Researcher: One glutamate stands out at this site, on a loop just before the end of the target chain. The target is a CRM domain-containing protein from Opitutae, and the binder is an antibody Fv.

Target: MNRASPGKVRKNLKSIAKTRPVDVKVGKRGITRALLLEVRKPLDKDGIVKVSLNAKKQIRIDQAKELEEELQAELISMIGKTASFARES

Starting design: VH: EVQLVESGGGLVQPGGSLRLSCAASGFTLSDYYMHWVRQAPGKGLEWVASIRPKKGYTYYADSVKGRFTISADTSKNTAYLQMNSLRAEDTAVYYCARGNIGIRGSGDFTFGYWGQGTLVTVSS VL: DIQMTQSPSSLSASVGDRVTITCRASQDIYNYLAWYQQKPGKAPKLLIYSASSLQSGVPSRFSGSRSGTDFTLTISSLQPEDFATYYCQQNVFVTPSLTFGQGTKVEIK

Predicted complex (target, then binder):
């Protein structure tokens, strides 16, 4: 019964993402199966993953959307060239 | 006390349709991924489809895409598999299964709970 | 598209024997692998998840291990009730698909 509201859970996830080190860097080959596996590991283990996107802004936005879809994850923040994802709730 | 009970199997001609049901008890359907896995007589296991009822995500094996539709009715705590354009190679026992862990991750696609199966026979 | 190749397809062993079954993935799947037991006329039963974690209620004579893309299910001392077919399953699900090995039938001598 003392369950945090959805808004408060999301605020907590954003705070955790802000201080979390980058887990995986996207290289020039982009979103490959090997990359997806490397992103899934910390996502499954910790419930959150932080990814460094080395591309121009529009490409970073497209990559973040692809990561959401391929990992069944939720984008919780984009700051600079990083994007953080949580397990879907 | 988790239970999954499949129904709706039977004999159908090629090109026909069937709708399978998976009645769930002992847990809330919307909290889990639900799956259909089939087994042709004397053969191995083949994943067919998965659904996340809370989010509406659906996924299909290439062999059934465009012909089968997985769905869920959370008010009835029941998942469904609508099978259209049936072929002889769709003949199998169809199992529904639930992910092993209600928390997202590897448990979602590890089949911890299974029903008894329902037989679908596609024959002239 | 990840293929799972099980070996052997069948084996015979005596009660008390150590039995090993192997499963090879065609690509890296880390530890995203499960093992199932299926007896005739029954639904499969989960034995091992995450390559080596024992499912609750499964006897401790069952164990799983990983070496790269090779995975092993071991039964340390075969019992009469272990007559069954065993399947491995990859569940990475990042290009959504789930693949089972073709199965290994274990017969008691």
């Amino acid at each position: 019964m003392n369950r945090a509201s959805p808004g408060k859970v999301r605020k907590n996830l954003k705070s955790i993402a802000k201080t979390r080190p980058v887990d995986v860097k996207v290289g020039k080959r982009g979103i490959t199966r090997a990359l997806l596996l490397e992103v899934r590991k910390p996502l499954d283990k910790d419930g959150i993953v932080k990814v460094s996107l080395n591309a121009k802004k529009q490409i970073r936005i497209d990559q973040a959307k692809e990561l959401e879809e391929e990992l069944q994850a939720e984008l919780i923040s984009m700051i600079g060239k990083t994007a953080s994802f949580a397990r879907e709730s | 006390e988790v239970q999954l009970v499949e129904s709706g199997g039977g004999l159908v001609q090629p090109g026909g349709s069937l709708r399978l049901s998976c009645a769930a008890s002992g847990f809330t359907l919307s909290d889990y991924y639900m799956h259909w896995v089939r087994q042709a007589p004397g053969k191995g296991l083949e994943w067919v489809a998965s659904i996340r009822p809370k989010k509406g995500y659906t996924y299909y094996a290439d062999s059934v895409k465009g012909r089968f539709t997985i769905s869920a009715d959370t008010s009835k705590n029941t998942a469904y598999l609508q099978m259209n354009s049936l072929r002889a190679e769709d003949t199998a026992v169809y199992y529904c299964a639930r992910g092993n862990i209600g928390i997202r991750g590897s448990g979602d696609f590890t089949f911890g709970y299974w029903g008894q199966g329902t037989l679908v026979t596609v024959s002239s | 598209d990840i293929q799972m190749t099980q070996s052997p397809s069948s084996l015979s062993a005596s009660v008390g024997d150590r039995v090993t079954i192997t499963c090879r993935a065609s690509q890296d799947i880390y530890n995203y692998l499960a093992w199932y037991q299926q007896k005739p006329g029954k639904a499969p039963k989960l034995l091992i998840y995450s390559a080596s974690s024992l499912q609750s209620g499964v006897p401790s004579r069952f164990s799983g291990s990983r070496s790269g893309t090779d995975f092993t299910l071991t039964i340390s001392s075969l019992q009469p009730e272990d007559f069954a077919t065993y399947y491995c399953q990859q569940n990475v699900f990042v290009t959504p698909s789930l693949t089972f090995g073709q199965g290994t039938k274990v017969e008691i001598k």

Modeller: That is target Glu88, initially surrounded by heavy chain (HC) loops, while the light chain (LC) faces a helix carrying target Leu37, Arg40 and Asp44. Numbering is sequential along each chain, and residues without HC or LC belong to the target. All structures and binding outcomes here are computed, not measured. Each step is compared with the best design so far, the reference.

Researcher: The first step puts phenylalanine in place of HC Leu29, tyrosine in place of HC Arg52, tryptophan in place of HC Tyr57 and alanine in place of HC Gly112. Only HC Arg52 and Tyr57 reach the target, salt-bridging and grazing Glu88 respectively. What happens?

Modeller: The set is predicted to impair binding. HC Trp57 lies against Glu68 and Gln72, but HC Tyr52 only brushes Glu88. The lost salt bridge may matter, though four edits share the result.

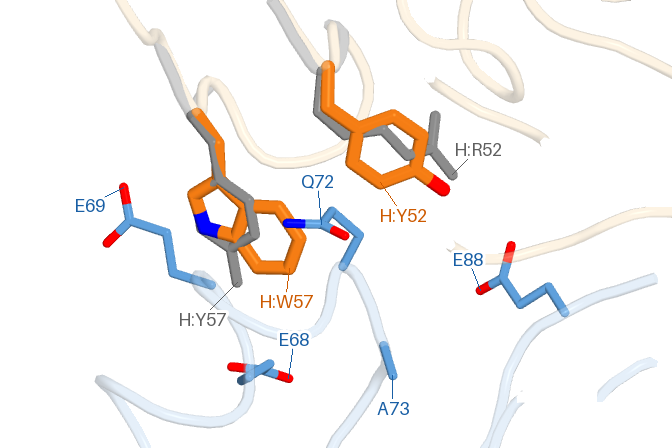
Tryptophan at HC 57 and tyrosine at HC 52 near target Glu68, Gln72 and Glu88, with old side chains gray, new ones orange and target residues blue. Only one of the repeated predictions is pictured each time, with dashes for its possible hydrogen bonds; only those that persist from model to model count as bonds in the text.

Researcher: Next come serine in place of HC Gly105, glutamate in place of HC Ser106, leucine in place of HC Phe109 and serine in place of LC Gln27. The originals just skim the target: Asp44 and Arg87, Asp44, Gln72, and Arg33, respectively.

Modeller: Together they are predicted to impair binding severely, and no reliable pose emerges. A glutamate near Asp44 could be repelled, and losing glycine could strain the loop, but neither effect is isolated.

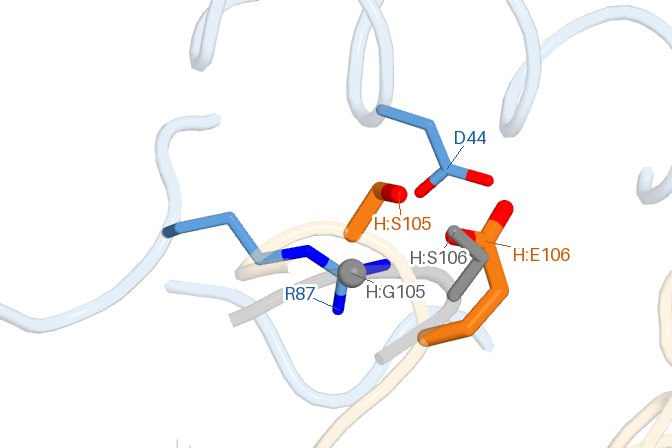
Serine at HC 105 and glutamate at HC 106, with target Asp44 and Arg87.

Researcher: What about phenylalanine in place of HC Tyr57, alanine in place of HC Ser106, tyrosine in place of HC Phe109 and phenylalanine in place of LC Pro96? These lightly touch Glu88, Asp44, Gln72 and Glu70, respectively.

Modeller: This step is also predicted to impair binding greatly, leaving the placement uncertain. Such faint contacts don't explain it; altered loop shape is one possibility.

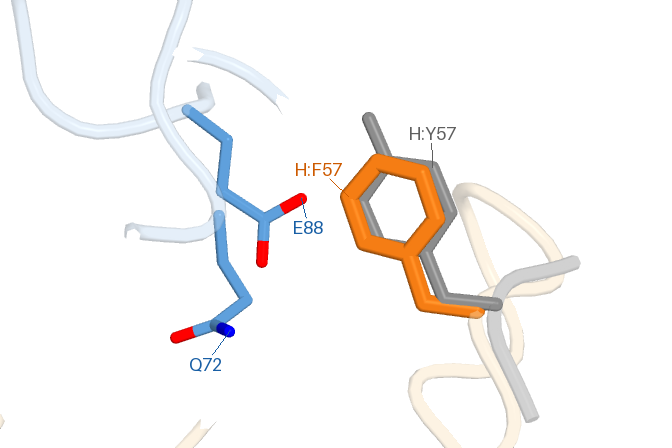
Phenylalanine at HC 57, overlaid on the reference pose with target Gln72 and Glu88.

Researcher: And aspartate in place of LC Tyr30, which rests on Leu37 and Lys41?

Modeller: That edit alone is predicted to impair binding sharply, with no dependable pose. Aspartate might seem a partner for Lys41, but the ring probably matters for covering the leucine and the lysine's hydrocarbon stem.

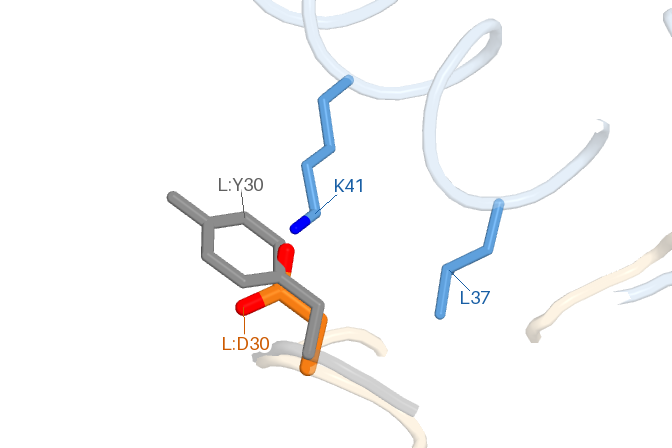
Aspartate at LC 30, with target Leu37 and Lys41.

Researcher: LC Phe93 leans on Gln72 and hydrogen-bonds to it through its backbone. How does tryptophan in its place fare?

Modeller: It is predicted to impair binding, and the pose becomes doubtful. Staying aromatic is not enough; perhaps the larger ring fits poorly.

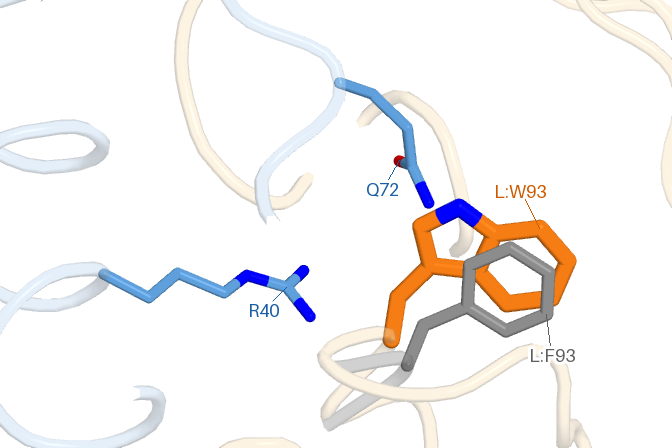
Tryptophan at LC 93, with target Arg40 and Gln72.

Researcher: What of aspartate in place of LC Val92, whose backbone hydrogen-bonds to Arg40?

Modeller: The edit is predicted to impair binding heavily, without a trustworthy pose. A backbone bond needs no charged side chain, and aspartate may disturb the loop or sit badly near Leu37.

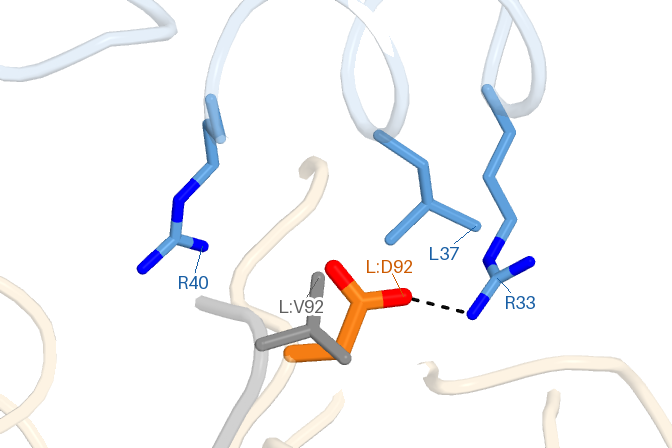
Aspartate at LC 92, with target Arg33, Leu37 and Arg40.

Researcher: Now take arginine in place of HC Tyr57, which grazes Glu88.

Modeller: This is predicted to improve binding and becomes the reference. HC Arg57 forms salt bridges with Glu69 and Glu88 and a hydrogen bond to the Ala73 backbone. A long, positive side chain likely suits this acidic patch better than a ring does. HC Tyr59 also settles against Gln72, while HC Arg52 stops packing on Glu88.

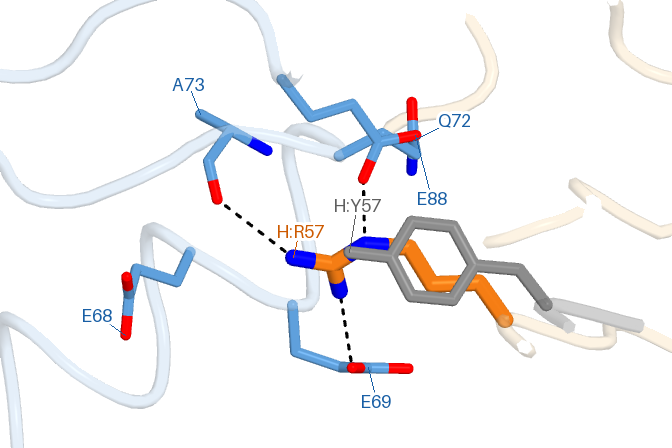
Arginine at HC 57, with target Glu69, Ala73 and Glu88.

Researcher: On that reference, consider phenylalanine in place of HC Leu29, tyrosine in place of HC Arg52 and proline in place of HC Asp108. HC Arg52 now hydrogen-bonds to the Ser89 backbone; the others make no lasting contact.

Modeller: The trio is predicted to improve binding, so all three carry forward. HC Tyr52 packs against Glu88 and HC Pro108 against Gln72. LC Asn91 gains a backbone bond to Arg40, though HC Arg57 loses its bridge to Glu69. With HC Arg57 pairing with Glu88, arginine at HC 52 may now be dispensable, unlike in the first step. Proline also removes a negative charge that started near Glu88, but no edit can take sole credit.

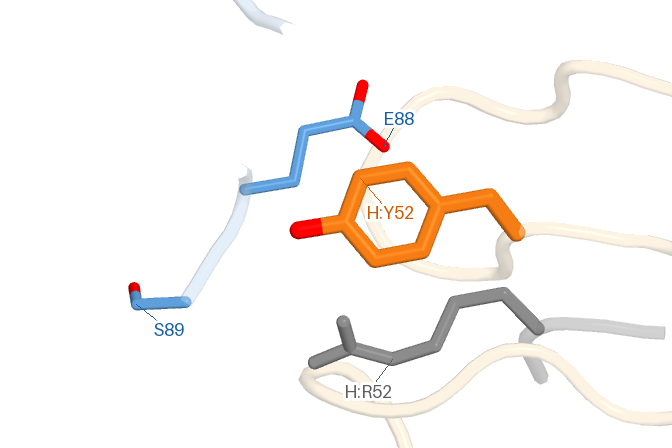
Tyrosine at HC 52, with target Glu88 and Ser89.

Researcher: What does serine in place of HC Ile101 do? The isoleucine brushes Glu88 and Ser89.

Modeller: By itself, it is predicted to impair binding markedly. The serine just reaches Ser89, and across the interface LC Asp28 and LC Val92 lose their packing on Leu37. The local contacts hardly account for so large an effect.

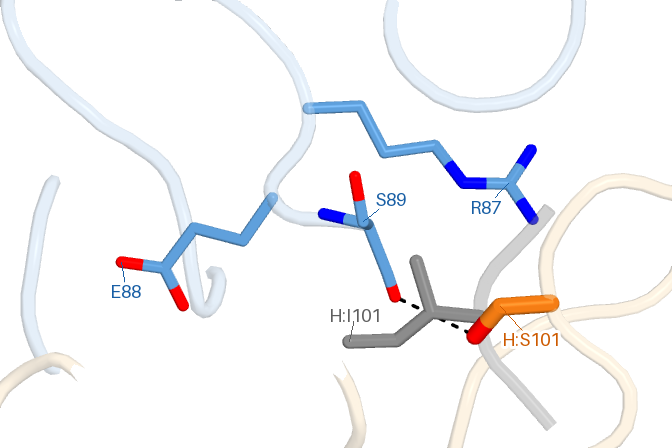
Serine at HC 101, with target Arg87, Glu88 and Ser89.

Researcher: And alanine in place of HC Gly112, which has no steady contact with the target?

Modeller: One added methyl is predicted to impair binding greatly. HC Tyr33 loses its packing on Glu88, and HC Pro108 on Gln72. The effect is presumably indirect, through the shape of the third HC loop in this reference.

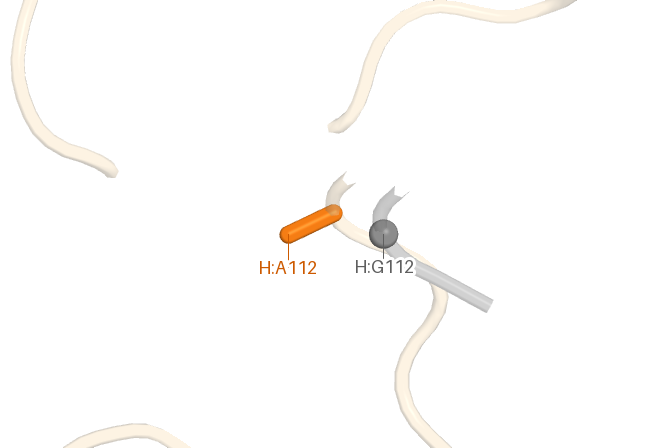
Alanine at HC 112, with no target residue close enough to draw.

Researcher: How about threonine in place of LC Tyr30, which currently lies against Lys41?

Modeller: That is predicted to impair binding badly, and no convincing pose remains. Threonine is neutral, so the earlier aspartate's charge is unlikely to be the whole story. Both lack the ring's reach and surface.

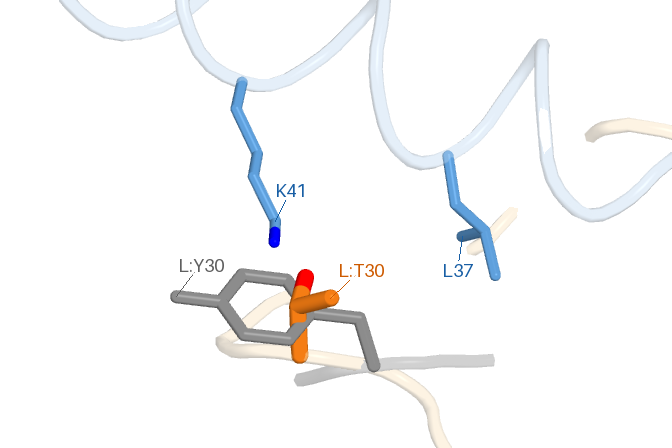
Threonine at LC 30, with target Leu37 and Lys41.

Researcher: Next are lysine in place of HC Tyr33, tyrosine in place of HC Lys55 and glutamate in place of LC Phe93. HC Tyr33 packs against Gln72 and Glu88 and hydrogen-bonds to the latter. HC Lys55 salt-bridges Glu74, and LC Phe93 now covers Arg33, Leu36 and Leu37.

Modeller: The combination is predicted to impair binding severely, with the pose unresolved. It removes two packing rings and a salt bridge and puts a charge beside leucines. Any of these could contribute.

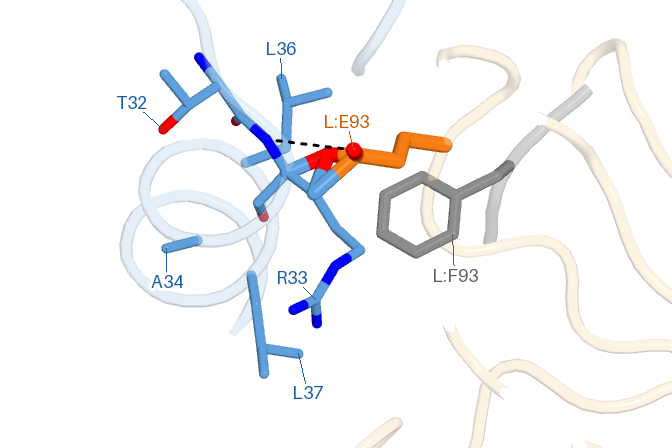
Glutamate at LC 93, with target Arg33, Leu36 and Leu37.

Researcher: Then take phenylalanine in place of HC Tyr32, serine in place of HC Ile101, alanine in place of HC Gly112 and threonine in place of LC Ser53. Only HC Ile101 touches the target, faintly, at Glu88 and Ser89.

Modeller: These four are predicted to improve binding and give the new reference, although two were very costly alone. HC Phe32 rests on Ser89, HC Tyr33 gains a backbone-to-backbone bond with Ser89, and HC Tyr59 hydrogen-bonds to Gln72. The other three edited residues make no steady contact. The loops may settle differently when changed together, but the contacts don't reveal which edit makes that possible.

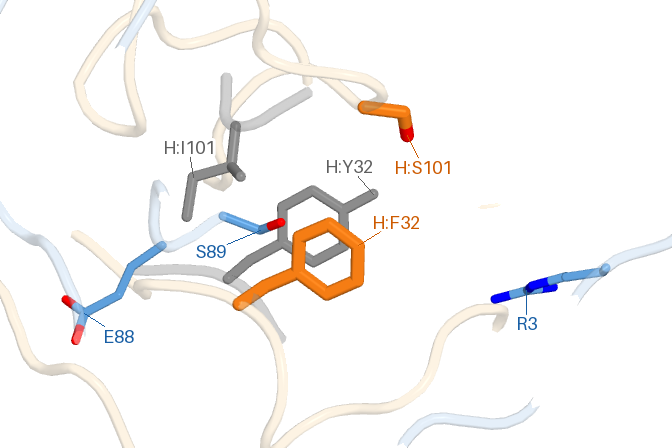
Phenylalanine at HC 32 and serine at HC 101, with target Arg3, Glu88 and Ser89.

Researcher: What about arginine in place of HC Tyr33, lysine in place of HC Tyr52 and tyrosine in place of HC Arg104? Both tyrosines press against Glu88, with HC Tyr33 also engaging Gln72 and Ser89. HC Arg104 skims Asp44 and Lys45.

Modeller: The step is predicted to impair binding greatly and yields no reliable pose. Extra positive charge around Glu88 apparently cannot replace the rings' packing, though the third edit clouds that inference.

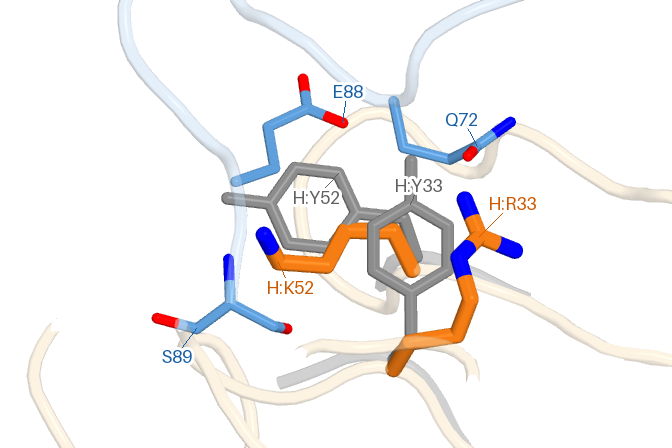
Arginine at HC 33 and lysine at HC 52, overlaid on the reference pose with target Gln72, Glu88 and Ser89.

Researcher: And phenylalanine in place of HC Tyr59, serine in place of LC Tyr30 and lysine in place of LC Tyr32? HC Tyr59 hydrogen-bonds to Gln72 and the Glu69 backbone. LC Tyr30 covers Leu37 and Lys41, while LC Tyr32 lies on Leu37, Arg40 and Asp44, hydrogen-bonding to Asp44 and the Arg40 backbone.

Modeller: They are predicted to impair binding sharply, and the antibody adopts a different pose. HC Phe59 loses steady contact, LC Ser30 grazes Gly30, Ile59 and Gln63, and LC Lys32 salt-bridges Glu66. That bridge seems a poor trade for what three tyrosines supplied.

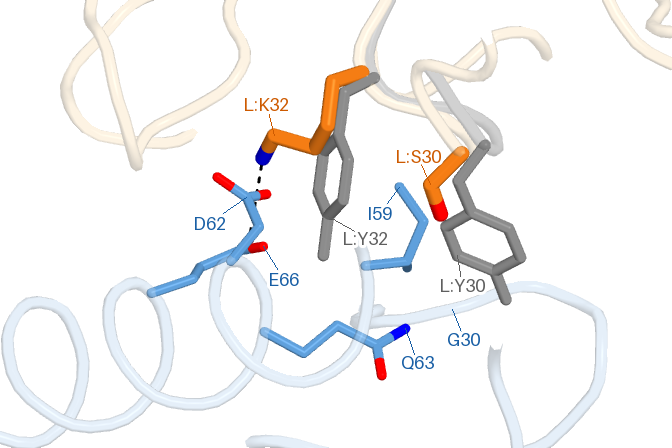
Lysine at LC 32 and serine at LC 30, with the reference binder overlaid, near target Gly30, Ile59, Gln63 and Glu66.

Researcher: Which design comes out best overall?

Modeller: The current reference, carrying HC Phe29, Phe32, Tyr52, Arg57, Ser101, Pro108 and Ala112, plus LC Thr53. Together these are predicted to improve binding greatly over the start, with a confidently modelled interface.

Final design: VH: EVQLVESGGGLVQPGGSLRLSCAASGFTFSDFYMHWVRQAPGKGLEWVASIYPKKGRTYYADSVKGRFTISADTSKNTAYLQMNSLRAEDTAVYYCARGNSGIRGSGPFTFAYWGQGTLVTVSS VL: DIQMTQSPSSLSASVGDRVTITCRASQDIYNYLAWYQQKPGKAPKLLIYSASTLQSGVPSRFSGSRSGTDFTLTISSLQPEDFATYYCQQNVFVTPSLTFGQGTKVEIK

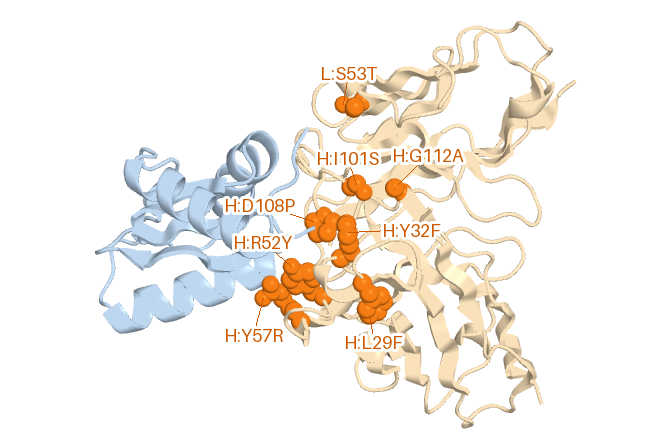
The whole final complex, with the target pale blue, the binder pale orange and side chains that differ from the start as orange spheres.

Researcher: So what does this target want from a binder?

Modeller: The predictions favor rings and well-placed positive charge around the target's acidic tail: tyrosines at HC 33 and 52 against Glu88, arginine at HC 57 pairing with it, and lysine at HC 55 for Glu74. Arginine at HC 57 is the one gain traced to a single edit. Gln72 is met by HC Tyr59's hydrogen bond and packing from HC Pro108 and Phe109.

On the helix, they favor tyrosines at LC 30 and 32 over Leu37, phenylalanine at LC 93 against Arg33 and Leu36, and backbone bonds to Arg40 from LC 91, LC 92 and HC 106. They disfavor small side chains at LC 30, tryptophan at LC 93, acids at LC 30 or 92, and sets of edits that trade contacting rings for charges. Serine at HC 101 and alanine at HC 112 are favored only in combination with other edits, so judge such loop edits in context.